# A minibinder against Holliday junction resolvase, replacement by replacement

An arginine projecting from a helix marks this site on a bacterial Holliday junction resolvase, an enzyme that cuts four-way DNA junctions. Near it lie an exposed leucine and a loop carrying more arginines. Structures and outcomes here were computed, so every change in binding is a prediction rather than a measurement.

Target: MGLKSRNKGKTGEREIALIVSDLTGWTVRRKVRQLDGESDLEGVPGWCIEVKRHATATRGEVSDWWLQATMQATSEKALPVLFYRKDRDEWRAVWALGQQLGVNTAENWLRYEWAIEGSIAAWAAVAREIANLKEAA

Starting binder, 74 residues: MEALKKYLAGEIDADQLEEQVADSNLDPKFKDEFFRAFNRVNIDGGADPNIPGQVGEAEFKKMIAEVLKKAEAQ

Folding the sequences together gives this model.
Amino acid sequence: MGLKSRNKGKTGEREIALIVSDLTGWTVRRKVRQLDGESDLEGVPGWCIEVKRHATATRGEVSDWWLQATMQATSEKALPVLFYRKDRDEWRAVWALGQQLGVNTAENWLRYEWAIEGSIAAWAAVAREIANLKEAA
Amino acid sequence: MEALKKYLAGEIDADQLEEQVADSNLDPKFKDEFFRAFNRVNIDGGADPNIPGQVGEAEFKKMIAEVLKKAEAQ
């Protein structure tokens, strides 16, 4: 991977950090000393975040990126979310249907065909509701 | 504060500034404010109309200069 590819990745991570911070009120930032398998961002409790900013985003590519996000989330014992954007397009969010509904069937709930894809705002609403439920508990 | 001065002087780039502030022992409240501002910067291309609140590096440098001006006035 070339230097420009790494710079585009950092720009994407900063864009997500800006958007999520504005939507949630949390201070979200890029993780500058990222170890392999760690979330791309910090400041979002309970979530392992994967950010992909590339020239293309085919269904197969997004499925592969989602697999990566779920493996990292499992390793960190956190909820997976994938944010992706192809050039000249809007950011999309992918997260697990089972987590939104509280269903945990280990074999299926992290598969891509069981994921929800929507806006960052829709995901942020889910993340805020989960955080609110933990505070009430 | 040294990293902010070096950045404006051209001695370090924005990526180095981000790393040095992240690694610093500066007041956590200041670091939060810095990163909320830093998240807005697009070093390579200026503001993207699809990303509300994003600014270019020139605007970000003005923000950093004001922070230093206030700090030196005290």

That arginine, target Arg14, initially paired with Asp15 and Glu18 on the binder's second helix. The binder's third helix lay across target Ala17, Leu18 and Arg29, and the following loop reached target Glu15 and Arg85. All replacements were in the binder, each step being made on the current lead and compared with it.

## The helices facing the target's arginines

Step 1, Glu18Tyr + Phe35Gln, was predicted to be very damaging. Glu18 had formed salt bridges with target Arg14 and Arg30, while Phe35 rested against target Arg29. The variant could not be placed reliably, so lost charge pairing and lost aromatic packing are only plausible explanations.

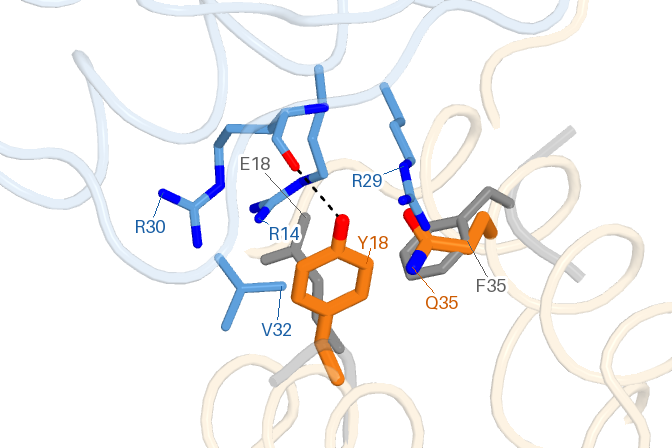
Glu18Tyr + Phe35Gln near target Arg14, Arg29, Arg30 and Val32, with old side chains gray, new ones orange and target residues blue. These views use one predicted model apiece and draw its polar contacts as dashes; a bond that most other predictions lack is treated as absent in the text.

Step 2, Glu18Asp + Ile43Val, left computed binding about level, and the starting design remained the lead. The shorter Asp18 kept the salt bridge to target Arg30 but gave up target Arg14 and Val32. Val43 settled against target Asn7, whereas Ile43 had only grazed target Arg14. Gains and losses may have balanced.

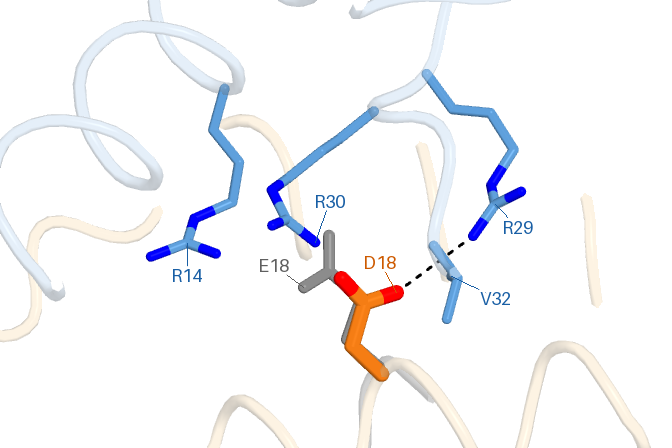
Glu18Asp beside target Arg14, Arg29, Arg30 and Val32.

With Asp32Gln + Asn39Asp in step 3, computed binding went down sharply. Asp32 had touched target Thr27. Asn39 had sat against target Ala17 and Leu18 while hydrogen bonding to the backbone of target Val28. No dependable complex emerged to show what the new residues did.

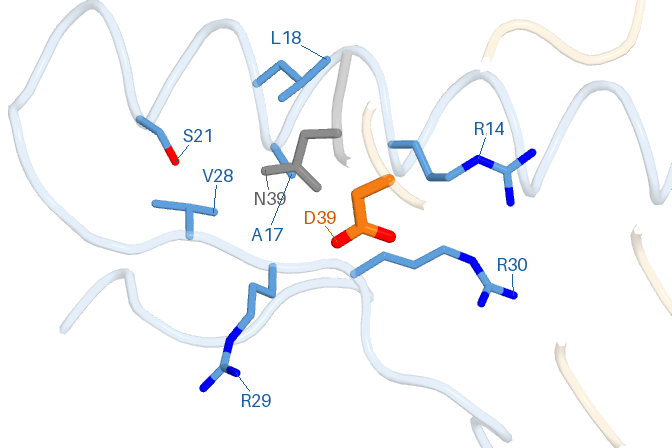
Asn39Asp among target Ala17, Leu18, Val28 and Arg29.

Step 4, Asn39Asp + Asp44Glu, came out ahead in the prediction and became the current lead. The binder shifted, and Asp39 traded the asparagine's contacts for a salt bridge with target Arg29. Position 44 stayed peripheral, brushing target Lys4 instead of Asn7 and Thr11. Target Arg14 lost its salt bridges to binder Asp15 and Glu18 but gained hydrogen bonds to the backbone of binder Phe38 and Val41.

Since step 3 also contained Asn39Asp, its partner evidently mattered: Gln32 may have hurt, Glu44 may have helped, or both.

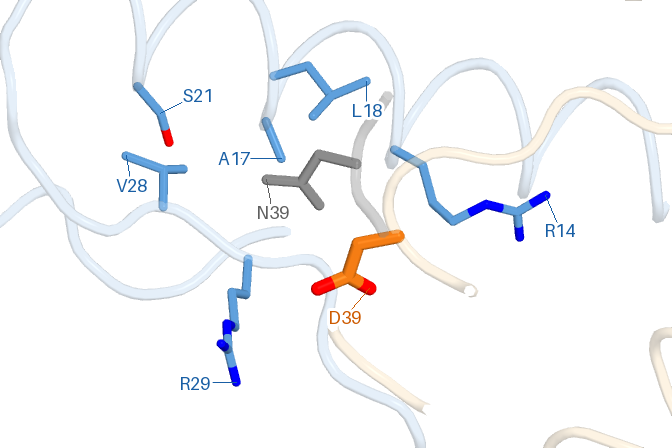
Asn39Asp with target Arg14, Ala17, Leu18 and Arg29.

In step 5, Asp32Asn + Asn42Ile had a strongly negative predicted effect. In the current lead, Asp32 paired with target Arg29 and Asn42 leaned on target Thr11. Removing an acid beside an arginine could be costly, but the variant's placement was too uncertain to check this.

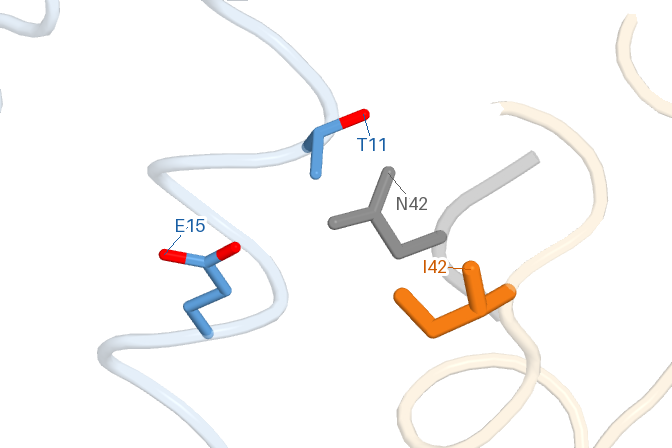
Asn42Ile near target Thr11 and Glu15.

Step 6, Asp39Asn + Val67Ile, was predicted to be advantageous and was carried forward. The restored Asn39 gave up the salt bridge to target Arg29 and recovered target Ala17, Leu18 and the Val28 backbone. An amide can donate a hydrogen bond, which a charged carboxylate cannot. Binder Phe35 and Arg40 also regained their packing. Ile67, on the fourth helix, made no lasting target contact, and its share of the gain is unknown. The current lead now differed from the start by Asp44Glu + Val67Ile.

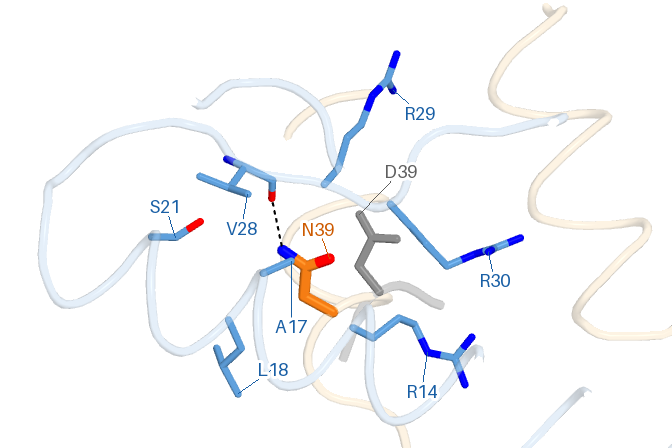
Asp39Asn facing target Ala17, Leu18, Val28 and Arg29.

## The third helix and its loop along the target helix

Step 7, Asn39His + Val41Met, came out far behind in the prediction. His39 touched target Arg14, Ala17, Leu18 and Arg29 but lacked the hydrogen bond to target Val28. Met41 lost the backbone bond that Val41 had made to target Arg14. Broader packing apparently did not make up for these directional interactions.

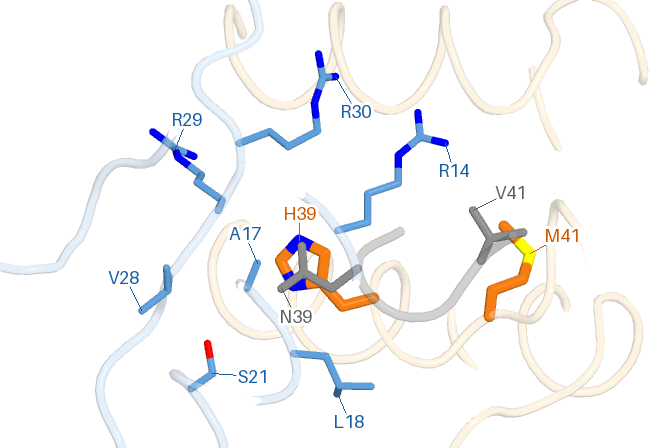
Asn39His + Val41Met near target Arg14, Ala17, Leu18 and Val28.

Computed binding fell steeply with Arg40Tyr + Glu44Trp in step 8. Tyr40 kept the contact with target Leu18 and added a hydrogen bond to target Asp22. Trp44 lay against target Arg14, whereas Glu44 had hydrogen bonded to target Asn7 in this lead. The binder shifted, losing its salt bridges to target Lys10 and Arg85 along with its Val41 backbone bond, which may have outweighed the local gains.

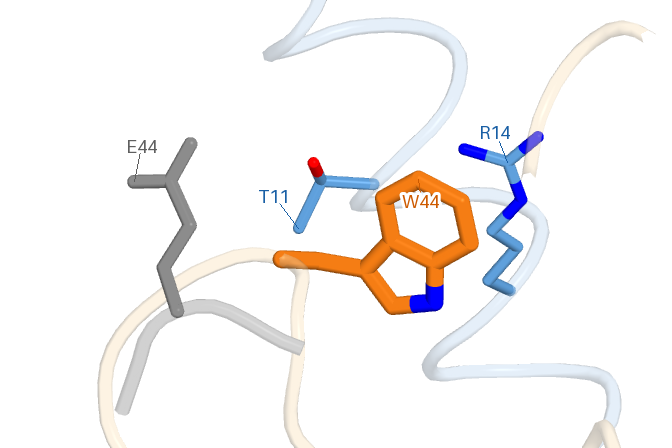
Glu44Trp by target Thr11 and Arg14, with the old binder overlaid on the new pose.

Glu18Asp + Asp48Trp, step 9, was predicted to be highly damaging. Position 18 left target Arg30 and Val32 to pair with target Arg29. Asp48 had bridged to target Arg85, despite sitting near the like charge of target Glu15, and Trp48 found no stable partner. Because Glu18Asp was tolerated in step 2, suspicion falls on Trp48, although the background differed.

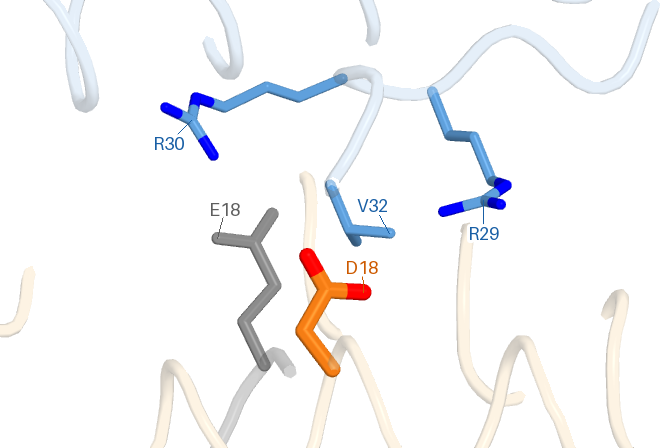
Glu18Asp beside target Arg29, Arg30 and Val32.

For step 10, Val41Phe + Gln54Thr, the predicted effect was strongly negative. Phe41 lost the backbone bond to target Arg14. Gln54 had hydrogen bonded to target Glu15, while the shorter Thr54 merely skimmed target Leu18. The bridge from binder Asp48 to target Arg85 also disappeared. Although any residue has a backbone, its side chain may influence where that backbone sits.

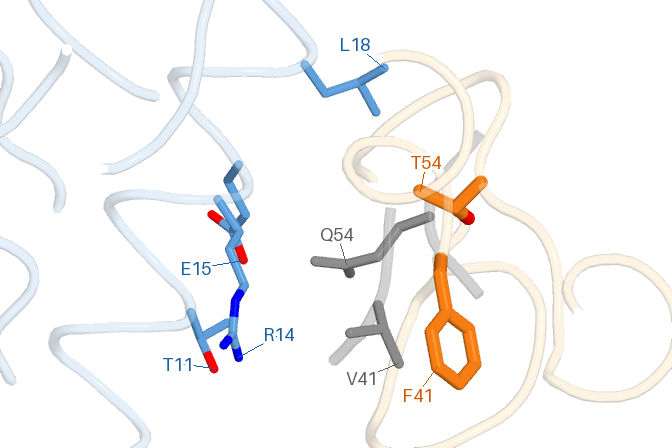
Val41Phe + Gln54Thr along target Thr11, Arg14, Glu15 and Leu18.

Step 11, Gly46Ser + Gln54Thr, sent computed binding far down. Ser46 gained a hydrogen bond to target Glu15 where glycine had made no regular contact, but position 54 again lost its own. The binder moved and its Val41 backbone bond broke. The shared Thr54 suggests that glutamine's reach matters, though that replacement was never tested alone.

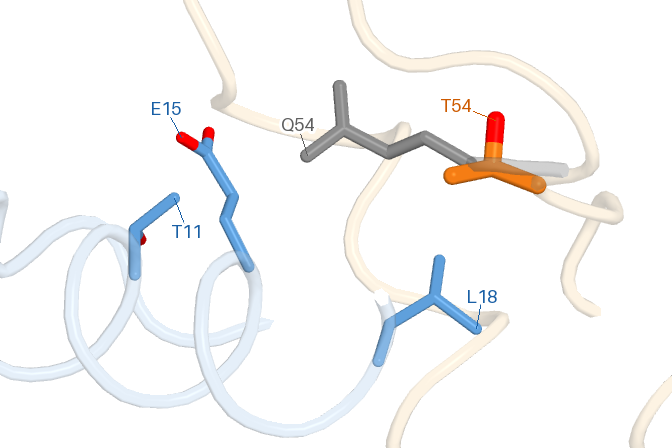
Gln54Thr near target Thr11, Glu15 and Leu18.

Phe38Gln + Asn39Met finished far behind in the prediction at step 12. Gln38 still lay against target Arg14, and Met39 against target Ala17 and Leu18. Missing were the hydrogen bonds from position 39 to target Val28 and from binder Val41 to target Arg14. As in step 7, packing alone seemed insufficient.

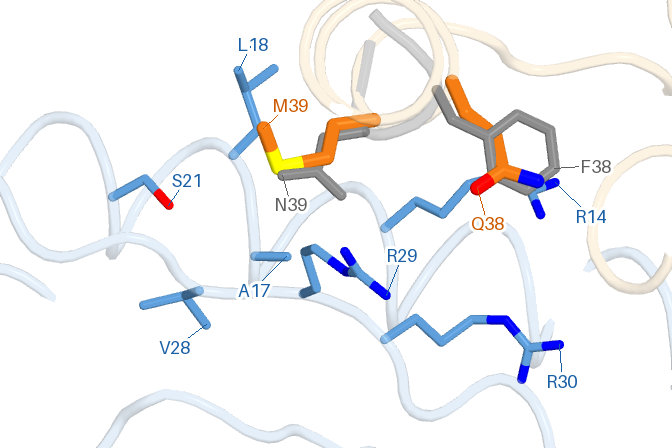
Phe38Gln + Asn39Met with target Arg14, Ala17, Leu18 and Val28.

Step 13, Arg40Ile + Gln54Lys, brought a large drop in computed binding. Arg40 had covered target Leu18, and Gln54 had bonded to target Glu15. Lysine might look a natural partner for that glutamate, but no trustworthy arrangement was obtained, and the contacts leave the drop unexplained.

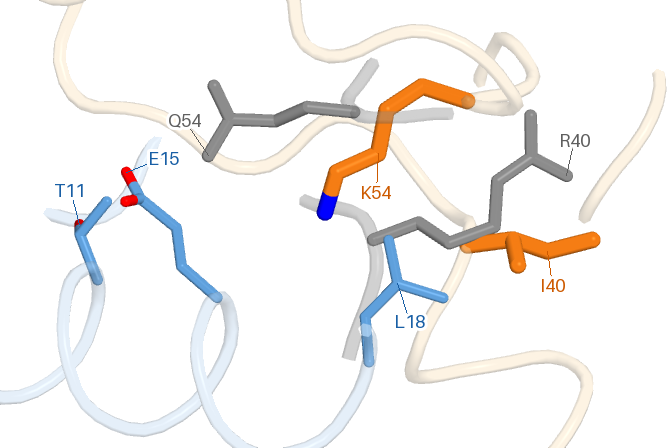
Arg40Ile + Gln54Lys near target Thr11, Glu15 and Leu18.

## Around the target loop from Arg29 to Arg33

In step 14, Glu18Met + Asp23Leu was predicted to be severely damaging. Glu18 had paired with target Arg30 and touched target Val32, while Asp23 had paired with target Arg33. The variant had no convincing binding position. Hydrophobic side chains probably could not replace the charge complementarity that these acids offered the basic loop.

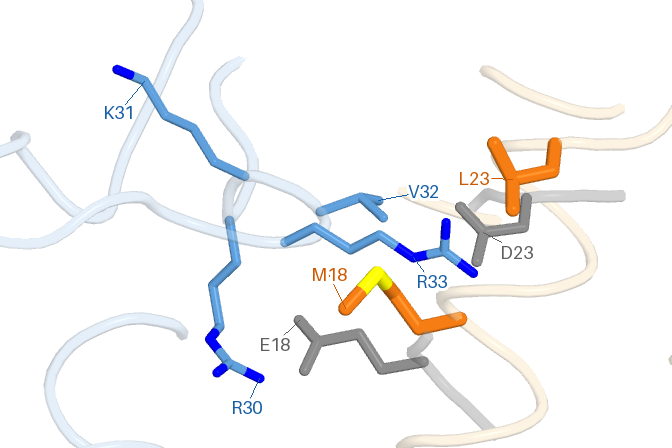
Glu18Met + Asp23Leu opposite target Arg30, Val32 and Arg33.

Step 15, Phe35Tyr + Arg40Phe, also had a large negative predicted effect. The original residues had rested on target Arg29 and Leu18, respectively. Without a reliable model of the complex, neither the added hydroxyl at position 35 nor the rigid, uncharged ring at position 40 could be singled out.

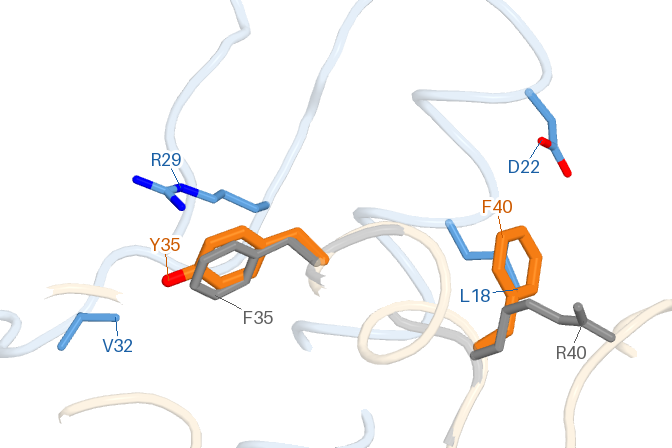
Phe35Tyr + Arg40Phe near target Leu18, Asp22, Arg29 and Val32, with the variant overlaid on the earlier design's pose.

With Ala22Phe + Met63Leu in step 16, computed binding went up, and both replacements entered the current lead. Phe22 contacted target Val32 as alanine had, while binder Glu19 lost its contact with that valine. A phenyl ring offers much more nonpolar surface than a methyl group and may have covered the valine better. Leu63 on the fourth helix, like the methionine before it, had no persistent target contact, but it could have contributed through the binder's fold.

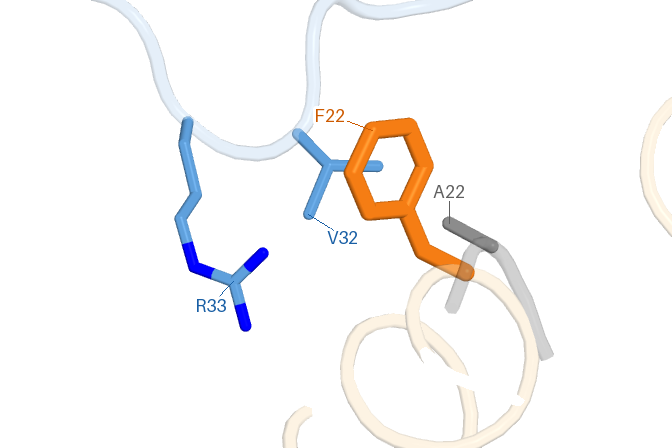
Ala22Phe beside target Val32 and Arg33.

## The surface from target Arg14 to Trp91

Step 17, Val41Ser + Glu44Asp, came out far behind in the prediction. Glu44 had no consistent contact in this lead, whereas Asp44 formed a salt bridge with target Arg14, as did binder Asp15 and Glu18. However, Ser41 lost the backbone bond to that arginine, and binder Asn42 and Gln54 let go of target Thr11 and Glu15. Extra charge pairing seemingly did not compensate for the loop's lost contacts.

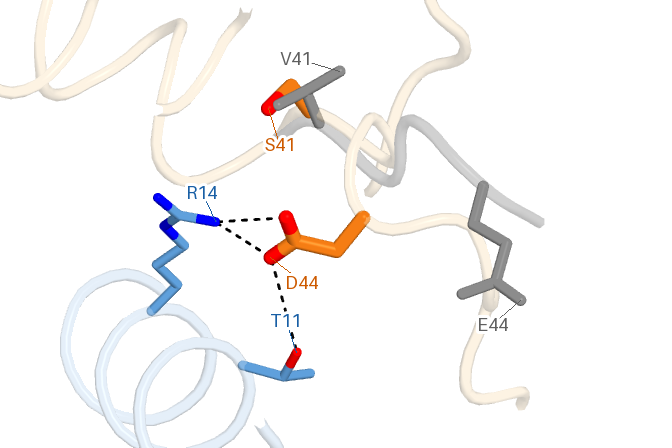
Val41Ser + Glu44Asp by target Thr11 and Arg14, with the old binder overlaid on the new pose.

Asn39Phe + Ile51Lys, step 18, was predicted to be very damaging. The phenylalanine side chain could not reproduce Asn39's hydrogen bond to target Val28, and lysine put a flexible charge where Ile51 had rested against target Glu15. Either could have mattered, as the variant's position on the target remained unresolved.

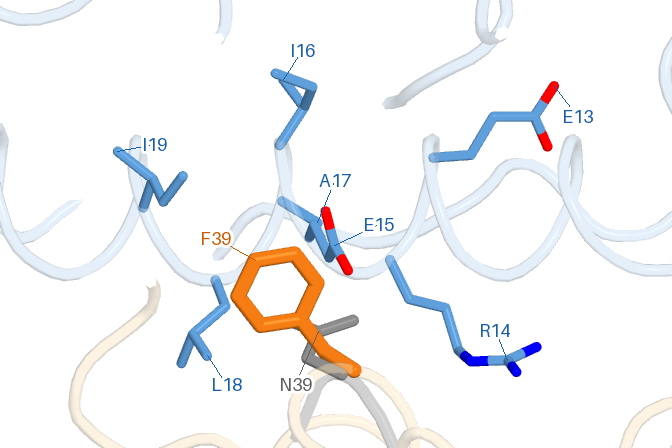
Asn39Phe near target Arg14, Ala17 and Leu18, with the variant overlaid on the earlier design's pose.

In step 19, Glu44Asp + Ile51Tyr lowered computed binding greatly. Position 44 gained a hydrogen bond to target Asn7. Tyr51 kept the contact with target Glu15, reached target Ile19, and both touched and hydrogen bonded to target Arg85 and Trp91. These richer contacts do not explain the outcome. Asp44 was shared with step 17 but was never isolated.

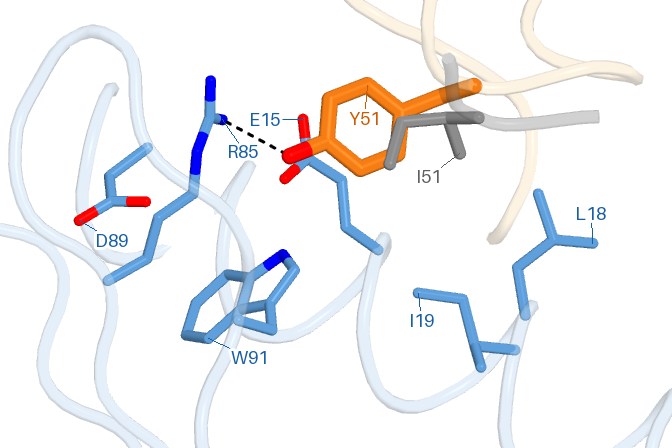
Ile51Tyr among target Glu15, Ile19, Arg85 and Trp91.

## The interface as a whole

The best design was the lead from step 16, carrying Ala22Phe + Asp44Glu + Met63Leu + Val67Ile. It came out far ahead of the start in the prediction, with a confidently modelled interface.

Final binder: MEALKKYLAGEIDADQLEEQVFDSNLDPKFKDEFFRAFNRVNIEGGADPNIPGQVGEAEFKKLIAEILKKAEAQ

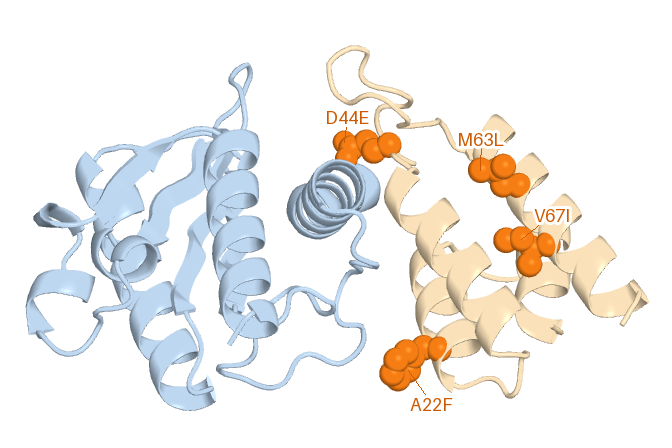
The whole final complex, with the target pale blue, the binder pale orange and side chains that differ from the start as orange spheres.

The predictions favor a second helix with acids at binder positions 15, 18 and 23, facing target Lys10, Arg30 and Arg33, and a hydrophobic side chain such as Phe22 over target Val32. On the third helix, they favor keeping Phe35, Phe38 and Arg40 against target Arg29, Arg14 and Leu18. Position 39 appears to need a compact polar residue: asparagine for the target Val28 backbone or, in one background, aspartate for target Arg29. Every variant with a larger residue there fell far behind.

In the binder's loop, the favored arrangement has the Val41 backbone bonded to target Arg14, Asn42 on target Thr11, Asp48 paired with target Arg85, and Ile51 and Gln54 meeting target Glu15. Binder Glu44, Leu63 and Ile67 accompanied predicted gains without holding the target in the final model. Since replacements came in pairs, these individual preferences remain inferences. Overall, the predictions argue against removing acids that face target arginines, and against trading the backbone hydrogen bonds for bulk or for extra salt bridges to target Arg14.